A nanobody against a Streptomyces DUF6233 domain-containing protein

Our target is a DUF6233 domain-containing protein from Streptomyces, possibly just one domain of it: MTTTSHHGSRTPENADEERREAERRQAEERRLPPPEWLIERGLDRSSLVAVHTGDCWDPGKRQMPATREQARDAIRQQVPACSKCRPDTRLGLLE

Our starting binder is a nanobody of 124 residues: QVQLVESVGGLVQPGDSLRLSCAASGPLFSRYNFAWFRQVPGKEREFVSHINTRGETRYADSVEGRFTISRDSAKRTVYLQMNTLAPEDTAAYYCAAWRILRTEDGGVERLRSWGQGTLVTVSS

Backbone model:
């Protein structure tokens, strides 16, 4: 008995269809809107360094996308608001 | 990645107006934020103005009320209208662009581009 087949059993048309489907998924993922908020993390990736708007020119290196509520919660927990892009003002968290 | 070319600046008198343009080549103009910076030789480059993807603007205190940033998607161009120019506005002016991409790992990637700069001289 021959052991396992390593060739796969796909027809050329099935492989083309699967490739086209993957390309459509990638195109749709690339259409995701940019995040409106960013949170900058420290080198340990567990600490939070600053909150930024998504249009911040200089949001640091380890930024992650954030929802509005995640950005609000971080500022309420005393994570610094970037002084240049002023997310605290845009979120309405300062008088 | 977008490439940026500023218009020719100029030599003007105090009180004059001048309009700079920044032509942006490449796809996805509407997804970029744009800014103007300026630099006097021997000093650090300083922020002048920005306009985000939604058209919201911000200005440095020293130019607010005199300068206006705008963008034109049909022409793929960003403008800086500079009114009431003073000798202190003499500098090389740089156009800048940036956008944030979401990556497959759930993070972000930042793309930035600078123009080559254009000299504006306001005689004293």
């Amino acid at each position: 008995m021959t052991t396992t087949s390593h060739h796969g059993s796909r027809t050329p048309e099935n492989a083309d269809e699967e490739r086209r489907e993957a390309e459509r998924r990638q195109a749709e993922e690339r259409r995701l809107p940019p995040p409106e908020w960013l949170i900058e993390r420290g080198l340990d990736r567990s600490s939070l360094v600053a909150v930024h708007t998504g249009d911040c020119w200089d949001p640091g290196k380890r930024q992650m996308p954030a929802t509005r509520e995640q950005a609000r919660d971080a500022i309420r927990q005393q994570v610094p608001a970037c002084s240049k892009c002023r997310p605290d003002t845009r979120l309405g968290l300062l008088e | 990645q977008v490439q940026l070319v500023e218009s020719v600046g100029g030599l003007v008198q105090p009180g004059d107006s001048l309009r700079l343009s920044c032509a942006a080549s490449g796809p996805l103009f509407s997804r970029y934020n744009f800014a103007w910076f300026r630099q006097v030789p021997g000093k650090e480059r300083e922020f002048v103005s920005h306009i985000n993807t939604r058209g919201e603007t911000r200005y440095a205190d020293s130019v607010e009320g005199r300068f206006t940033i705008s963008r034109d998607s049909a022409k793929r161009t960003v403008y800086l209208q500079m009114n009431t120019l003073a000798p202190e506005d003499t500098a090389a002016y740089y156009c800048a662009a940036w956008r944030i991409l979401r990556t497959e790992d759930g993070g972000v990637e930042r793309l930035r581009s600078w123009g080559q700069g254009t000299l504006v001289t306001v005689s004293s």

The site centers on a target loop carrying Asp55, Cys56 and Trp57. Binder Trp98, in CDR3, lies against this loop, while other CDR3 residues reach the target's Leu32 to Pro35 stretch and the strand residues Leu38, Gln63 and Pro65. Residues are numbered sequentially along each chain, without an antibody numbering scheme. Every structure and binding effect here is a model prediction, and none is an experimental finding.

We begin with Gly107→Ser in CDR3, and affinity will probably decrease. Glycine only grazes target Pro65, and serine makes no lasting contact. Elsewhere, binder Trp98 loses packing against Asp55 and Cys56, and binder Arg102 loses its hydrogen bond to the Pro33 backbone. Glycine may permit a loop shape that seats these residues. We keep the starting design.

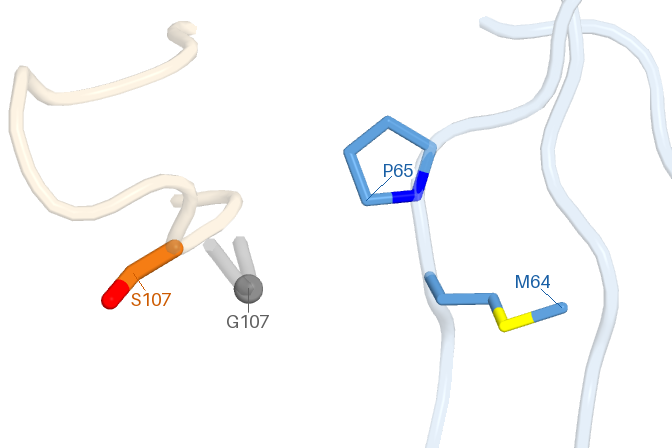
Gly107→Ser near target Met64 and Pro65, with the old side chain in gray, the new one in orange and target residues in blue. Dashes in these pictures mark polar contacts in a single prediction; the text counts only contacts that most of the models share.

The Ile100→Thr variant, also in CDR3, is predicted to be the stronger binder. Both side chains rest on target Pro35, but binder Leu28 and Arg31, in CDR1, now meet Glu28 on a target helix. The smaller, more polar threonine may let the nanobody settle closer to that helix. This becomes the current lead.

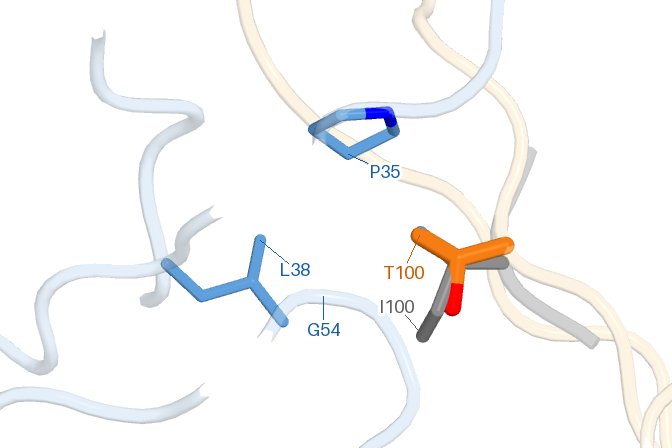
Ile100→Thr beside target Pro35, Leu38 and Gly54.

Consider Arg110→Phe in CDR3, which is expected to leave binding alone. Arginine hydrogen-bonds to the target's Trp57 backbone and lies along Pro59, whereas phenylalanine leans on both residues. Binder Thr100 gains target Leu38, but CDR1 lets go of Glu28. Ring packing may offset the losses, and the lead stands.

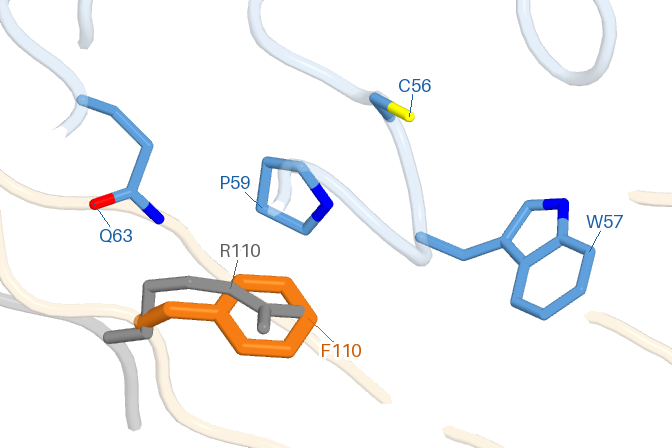
Arg110→Phe with target Cys56, Trp57, Pro59 and Gln63.

With Arg112→Gln in CDR3, affinity will probably stay put. Glutamine gives up arginine's contact with target Trp57, and binder Arg110 moves its packing from Pro59 to Trp57, perhaps covering the gap. We leave the lead as it is.

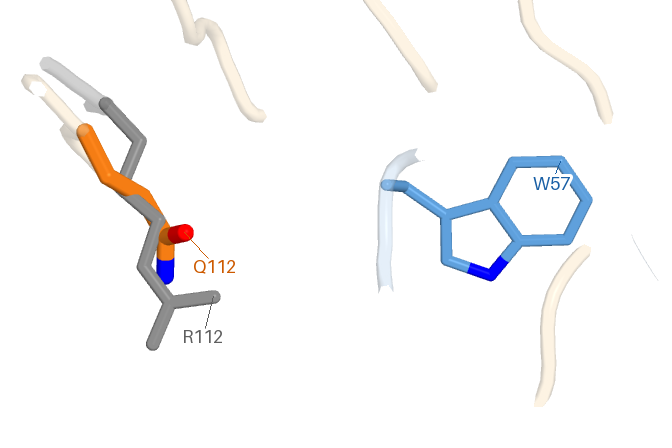
Arg112→Gln near target Trp57.

The Trp98→Arg variant, built from the current lead, is computed to be the weaker binder. Tryptophan covers target Asp55 and Trp57 and hydrogen-bonds to the Asp55 backbone. Arginine engages only Trp57, the pose shifts, and the Glu28 contacts disappear, although binder Asn33 gains a hold on the loop. A flexible, charged chain seems a poor replacement for the broad ring, so tryptophan stays.

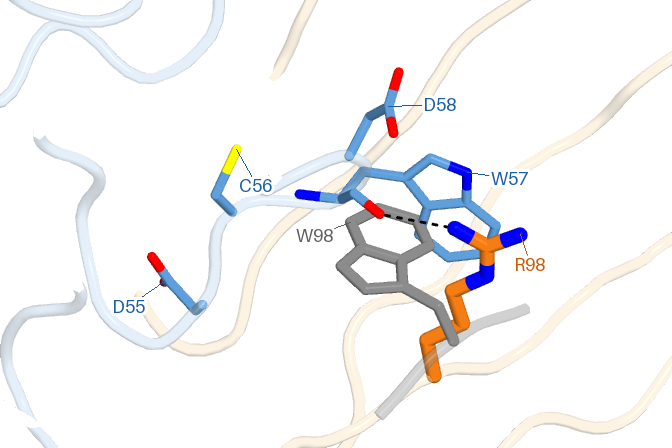
Trp98→Arg against the target loop from Asp55 to Asp58.

Consider the binder's Arg31→Lys, which should leave predicted binding unchanged. Arginine lies against target Glu28 and forms a salt bridge with it, while lysine only brushes it. That salt bridge appears dispensable, but the lead keeps its arginine.

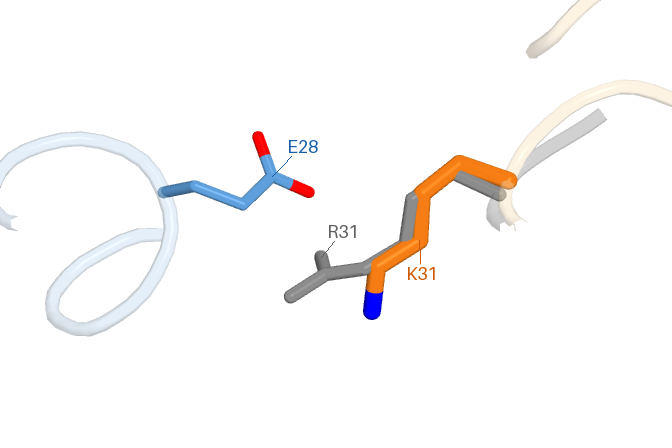
Binder Arg31→Lys beside target Glu28.

With Arg31→Tyr at the same position, affinity will probably hold steady. Tyrosine keeps the packing against target Glu28 without the salt bridge, again suggesting that charge is optional here. Binder Arg99 also ceases to sit near the target's own Arg31, a like charge. The lead is unchanged.

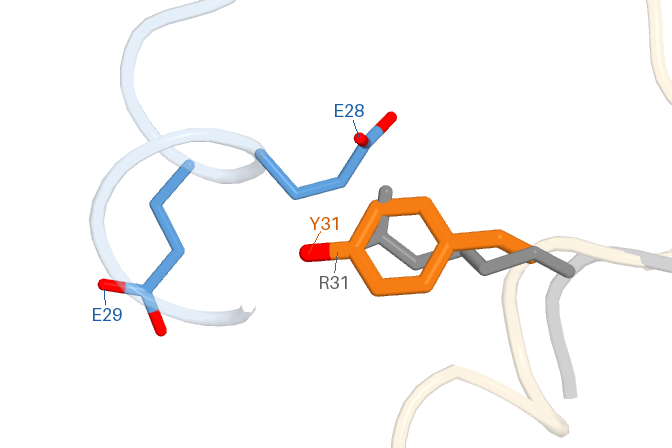
Binder Arg31→Tyr beside target Glu28 and Glu29.

The variant combining Trp98→Gln and Arg112→Tyr is modelled as the weaker binder. Gln98 keeps the hydrogen bond to the target's Asp55 backbone but no longer covers that residue. Both new side chains touch Trp57, and new contacts form elsewhere, yet CDR1 loses Glu28. We cannot separate the substitutions, though the result fits a need for tryptophan's large surface. Neither is kept.

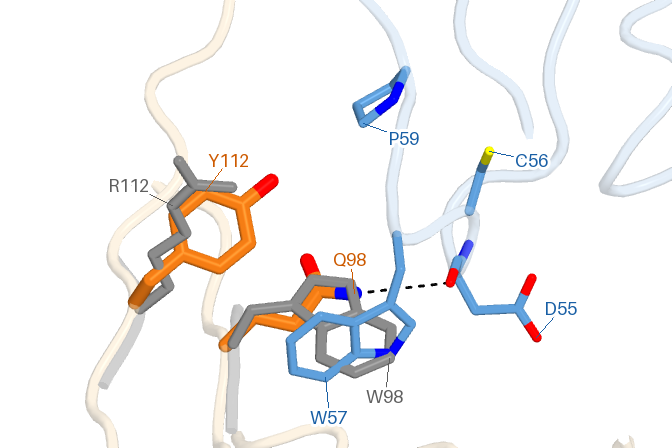
Trp98→Gln and Arg112→Tyr around target Asp55, Cys56, Trp57 and Pro59.

Consider Leu28→Phe in CDR1, which is predicted to improve binding. Leucine reaches only target Glu28, while phenylalanine spreads across Arg24, Arg25 and Glu28. Binder Asn33 also comes to rest on Asp55. These charged helix residues have hydrocarbon stems, which plausibly make a good bed for a flat ring. This variant takes over as the current lead.

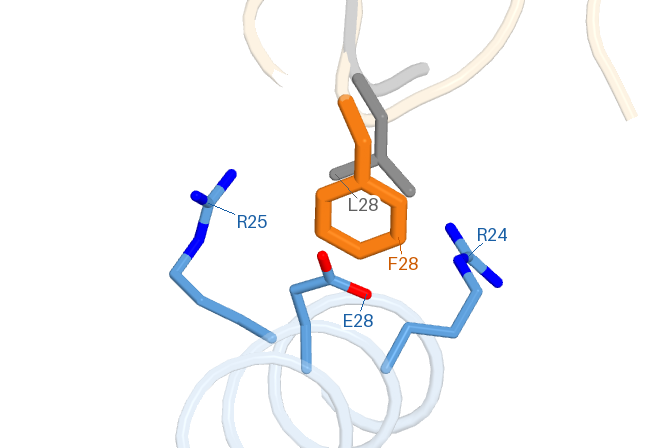
Leu28→Phe against target Arg24, Arg25 and Glu28.

If we make Arg54→Glu and Arg58→His together in CDR2, affinity will probably stay where it is. Glu54 removes a positive charge near target Arg90, without forming a stable contact. His58 gives up arginine's hydrogen bond to the target's Lys84 backbone and most of its packing there. A gain and a loss may be cancelling, and we carry neither forward.

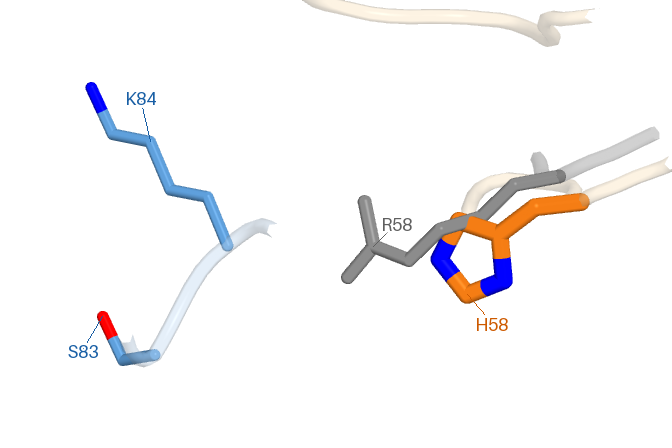
Arg58→His near target Ser83 and Lys84.

The Pro27→Gly variant, in CDR1, is predicted to be neither stronger nor weaker. Neither residue holds on to the target, and binder Asn33 slips off Asp55 at no evident cost. The lead retains proline.

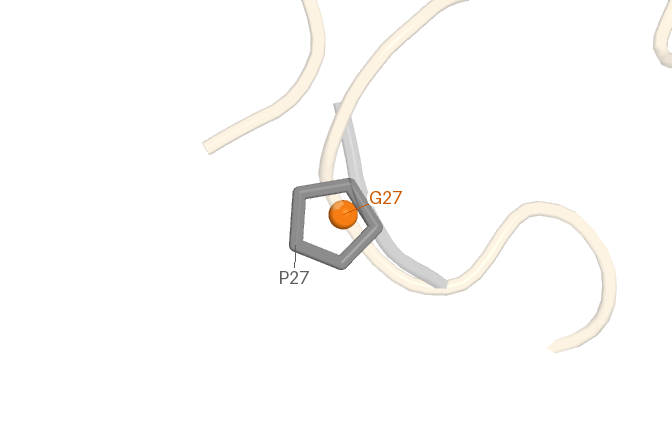
Pro27→Gly, with no target residue close enough to draw.

Consider Arg54→Glu paired with Arg112→Gln, which is expected to improve binding. Neither new side chain makes a steady contact, but the like-charge encounter with target Arg90 is gone. Target Trp57 trades binder Gln112's position, Ala96 and Trp114 for Phe47 and His50, and His50 also reaches Asp55. Less repulsion and a reseated Trp57 may explain the gain. Each substitution appeared earlier in a neutral variant, so the credit belongs to the pair, which enters the current lead.

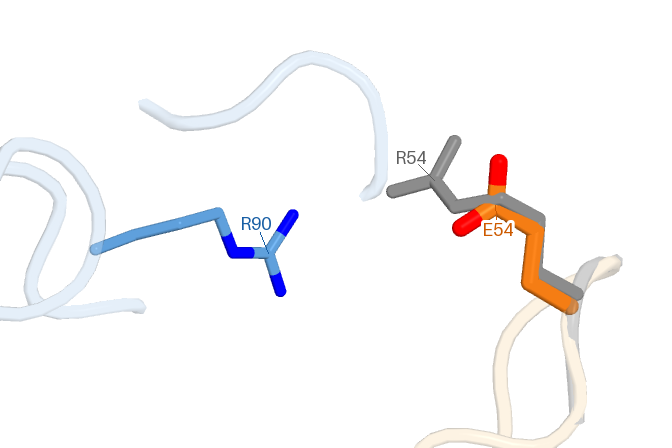
Arg54→Glu near target Arg90.

With Arg102→Thr in CDR3, affinity will probably fall. Arginine stretches over target Leu32 and Pro35 and hydrogen-bonds to the Pro33 backbone. Threonine keeps the bond but loses the packing, and binder Leu101 leaves target Arg31. The hydrogen bond alone seems insufficient, so we keep arginine.

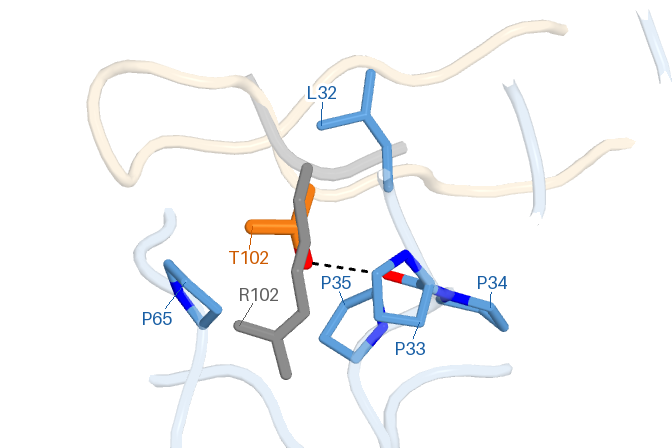
Arg102→Thr beside target Leu32, Pro33, Pro34 and Pro35.

The Arg110→Thr variant is computed to bind more weakly than the current lead. Arginine here hydrogen-bonds to the target's Cys56 and Trp57 backbone and lies along Pro59, which threonine scarcely reaches. Since phenylalanine was tolerated earlier, the trouble may be that threonine offers neither the bonds nor a broad surface. We set it aside.

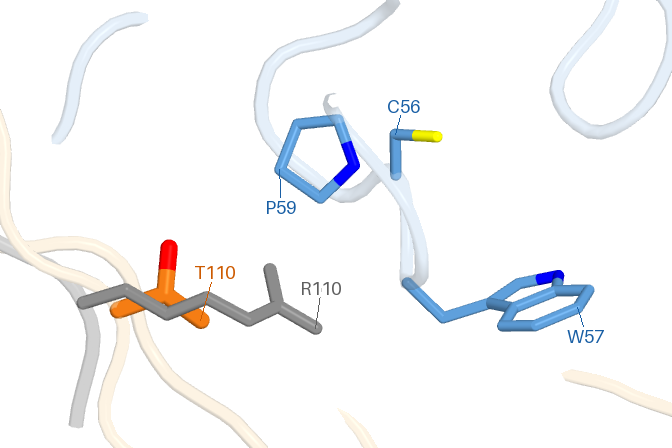
Arg110→Thr with target Cys56, Trp57 and Pro59.

Consider Asn52→Gln in CDR2 together with Arg110→Ile, which is predicted to worsen binding. Gln52 still touches target Asp55 but redirects its hydrogen bond from there to Arg90. Ile110 keeps Pro59 and loses the backbone bonds. Binder Asn33 and His50 also leave the central loop, while Thr100 gains Leu38 and Gly54. Either substitution could be responsible, and the lead takes neither.

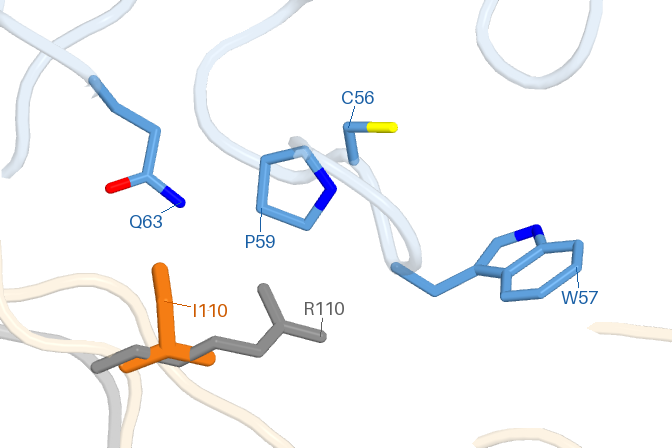
Arg110→Ile with target Cys56, Trp57, Pro59 and Gln63.

With Arg102→Lys, affinity will probably decrease. Lysine keeps the charge and touches target Pro35 and Pro65, but abandons Leu32 and the Pro33 hydrogen bond, and CDR1 loses its grip on Glu28. Taken with threonine, this suggests that the position needs both arginine's reach and its hydrogen bonding. Arginine stays.

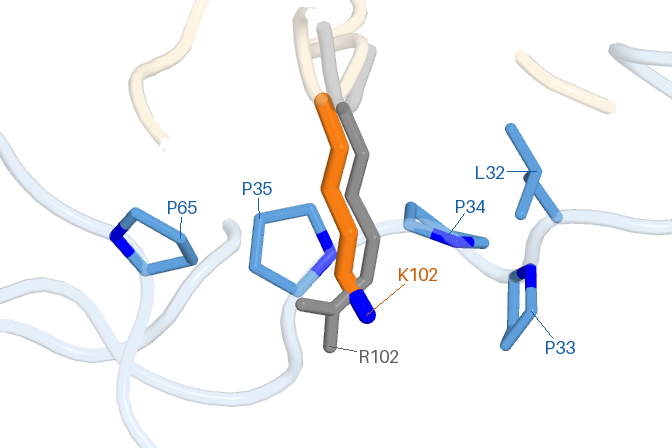
Arg102→Lys among target Leu32, Pro33, Pro35 and Pro65.

The variant carrying Phe28→Tyr and Arg31→Ile in CDR1 is predicted to be a far weaker binder. Tyr28 still meets target Glu28, but Ile31 loses both the packing and the salt bridge, and binder Leu101 leaves target Arg31. The salt bridge seemed dispensable earlier, so isoleucine's branched shape or tyrosine's hydroxyl may be at fault. The contacts do not explain so large a drop. We keep the current lead.

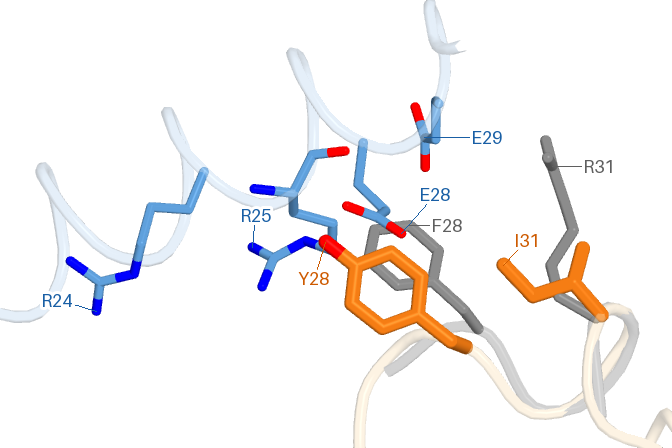
Phe28→Tyr and Arg31→Ile facing target Arg24, Arg25, Glu28 and Glu29.

Consider Phe28→Tyr with Val108→Arg in CDR3, which is expected to worsen binding greatly. No reliable pose emerges, so we have no new contacts to read. Valine nestles among target Leu38, Gln63 and Pro65, where a long, charged chain may not fit. However, Tyr28 is shared with the previous round and is never tried alone, so the blame remains uncertain. Neither is adopted.

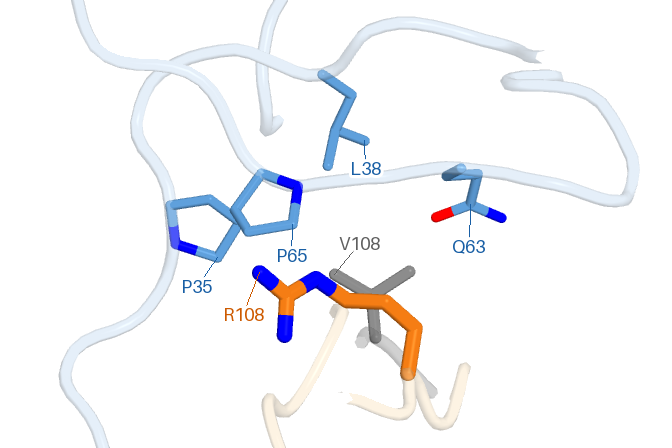
Val108→Arg near target Pro35, Leu38, Gln63 and Pro65.

The best design overall therefore carries Leu28→Phe, Arg54→Glu, Ile100→Thr and Arg112→Gln. It has a confidently modelled interface and is predicted to bind far better than the start.

Its sequence is: QVQLVESVGGLVQPGDSLRLSCAASGPFFSRYNFAWFRQVPGKEREFVSHINTEGETRYADSVEGRFTISRDSAKRTVYLQMNTLAPEDTAAYYCAAWRTLRTEDGGVERLQSWGQGTLVTVSS

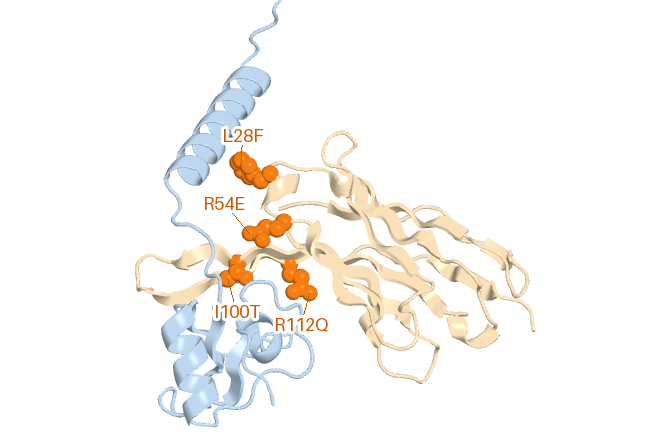
The final complex, with the target in pale blue, the binder in pale orange and side chains that differ from the start as orange spheres.

So what does this target want? At the Asp55 to Trp57 loop, the predictions favor the broad ring of binder Trp98, with Phe37, Phe47 and His50 around target Trp57 and Asn52 hydrogen-bonded to Asp55. Binder position 110 suits a large side chain, either arginine to bond with the loop's backbone or phenylalanine to cover Trp57 and Pro59. Along the target's Leu32 to Pro35 stretch, they favor binder Arg102 and the compact Thr100, with Gly107 and Val108 retained nearby.

At the target helix, they favor phenylalanine over leucine at binder position 28, although only its Glu28 contact persists in the final model, while position 31 accepts arginine, lysine or tyrosine. They also favor Glu54 and Gln112 as a pair, which removes a positive charge near target Arg90.

The predictions argue against replacing Trp98 or Arg102, putting serine at 107, or shortening position 110 to threonine. Gln52 with Ile110 also fares poorly, and Tyr28 with either Ile31 or Arg108 fares far worse, though we know these only as combinations.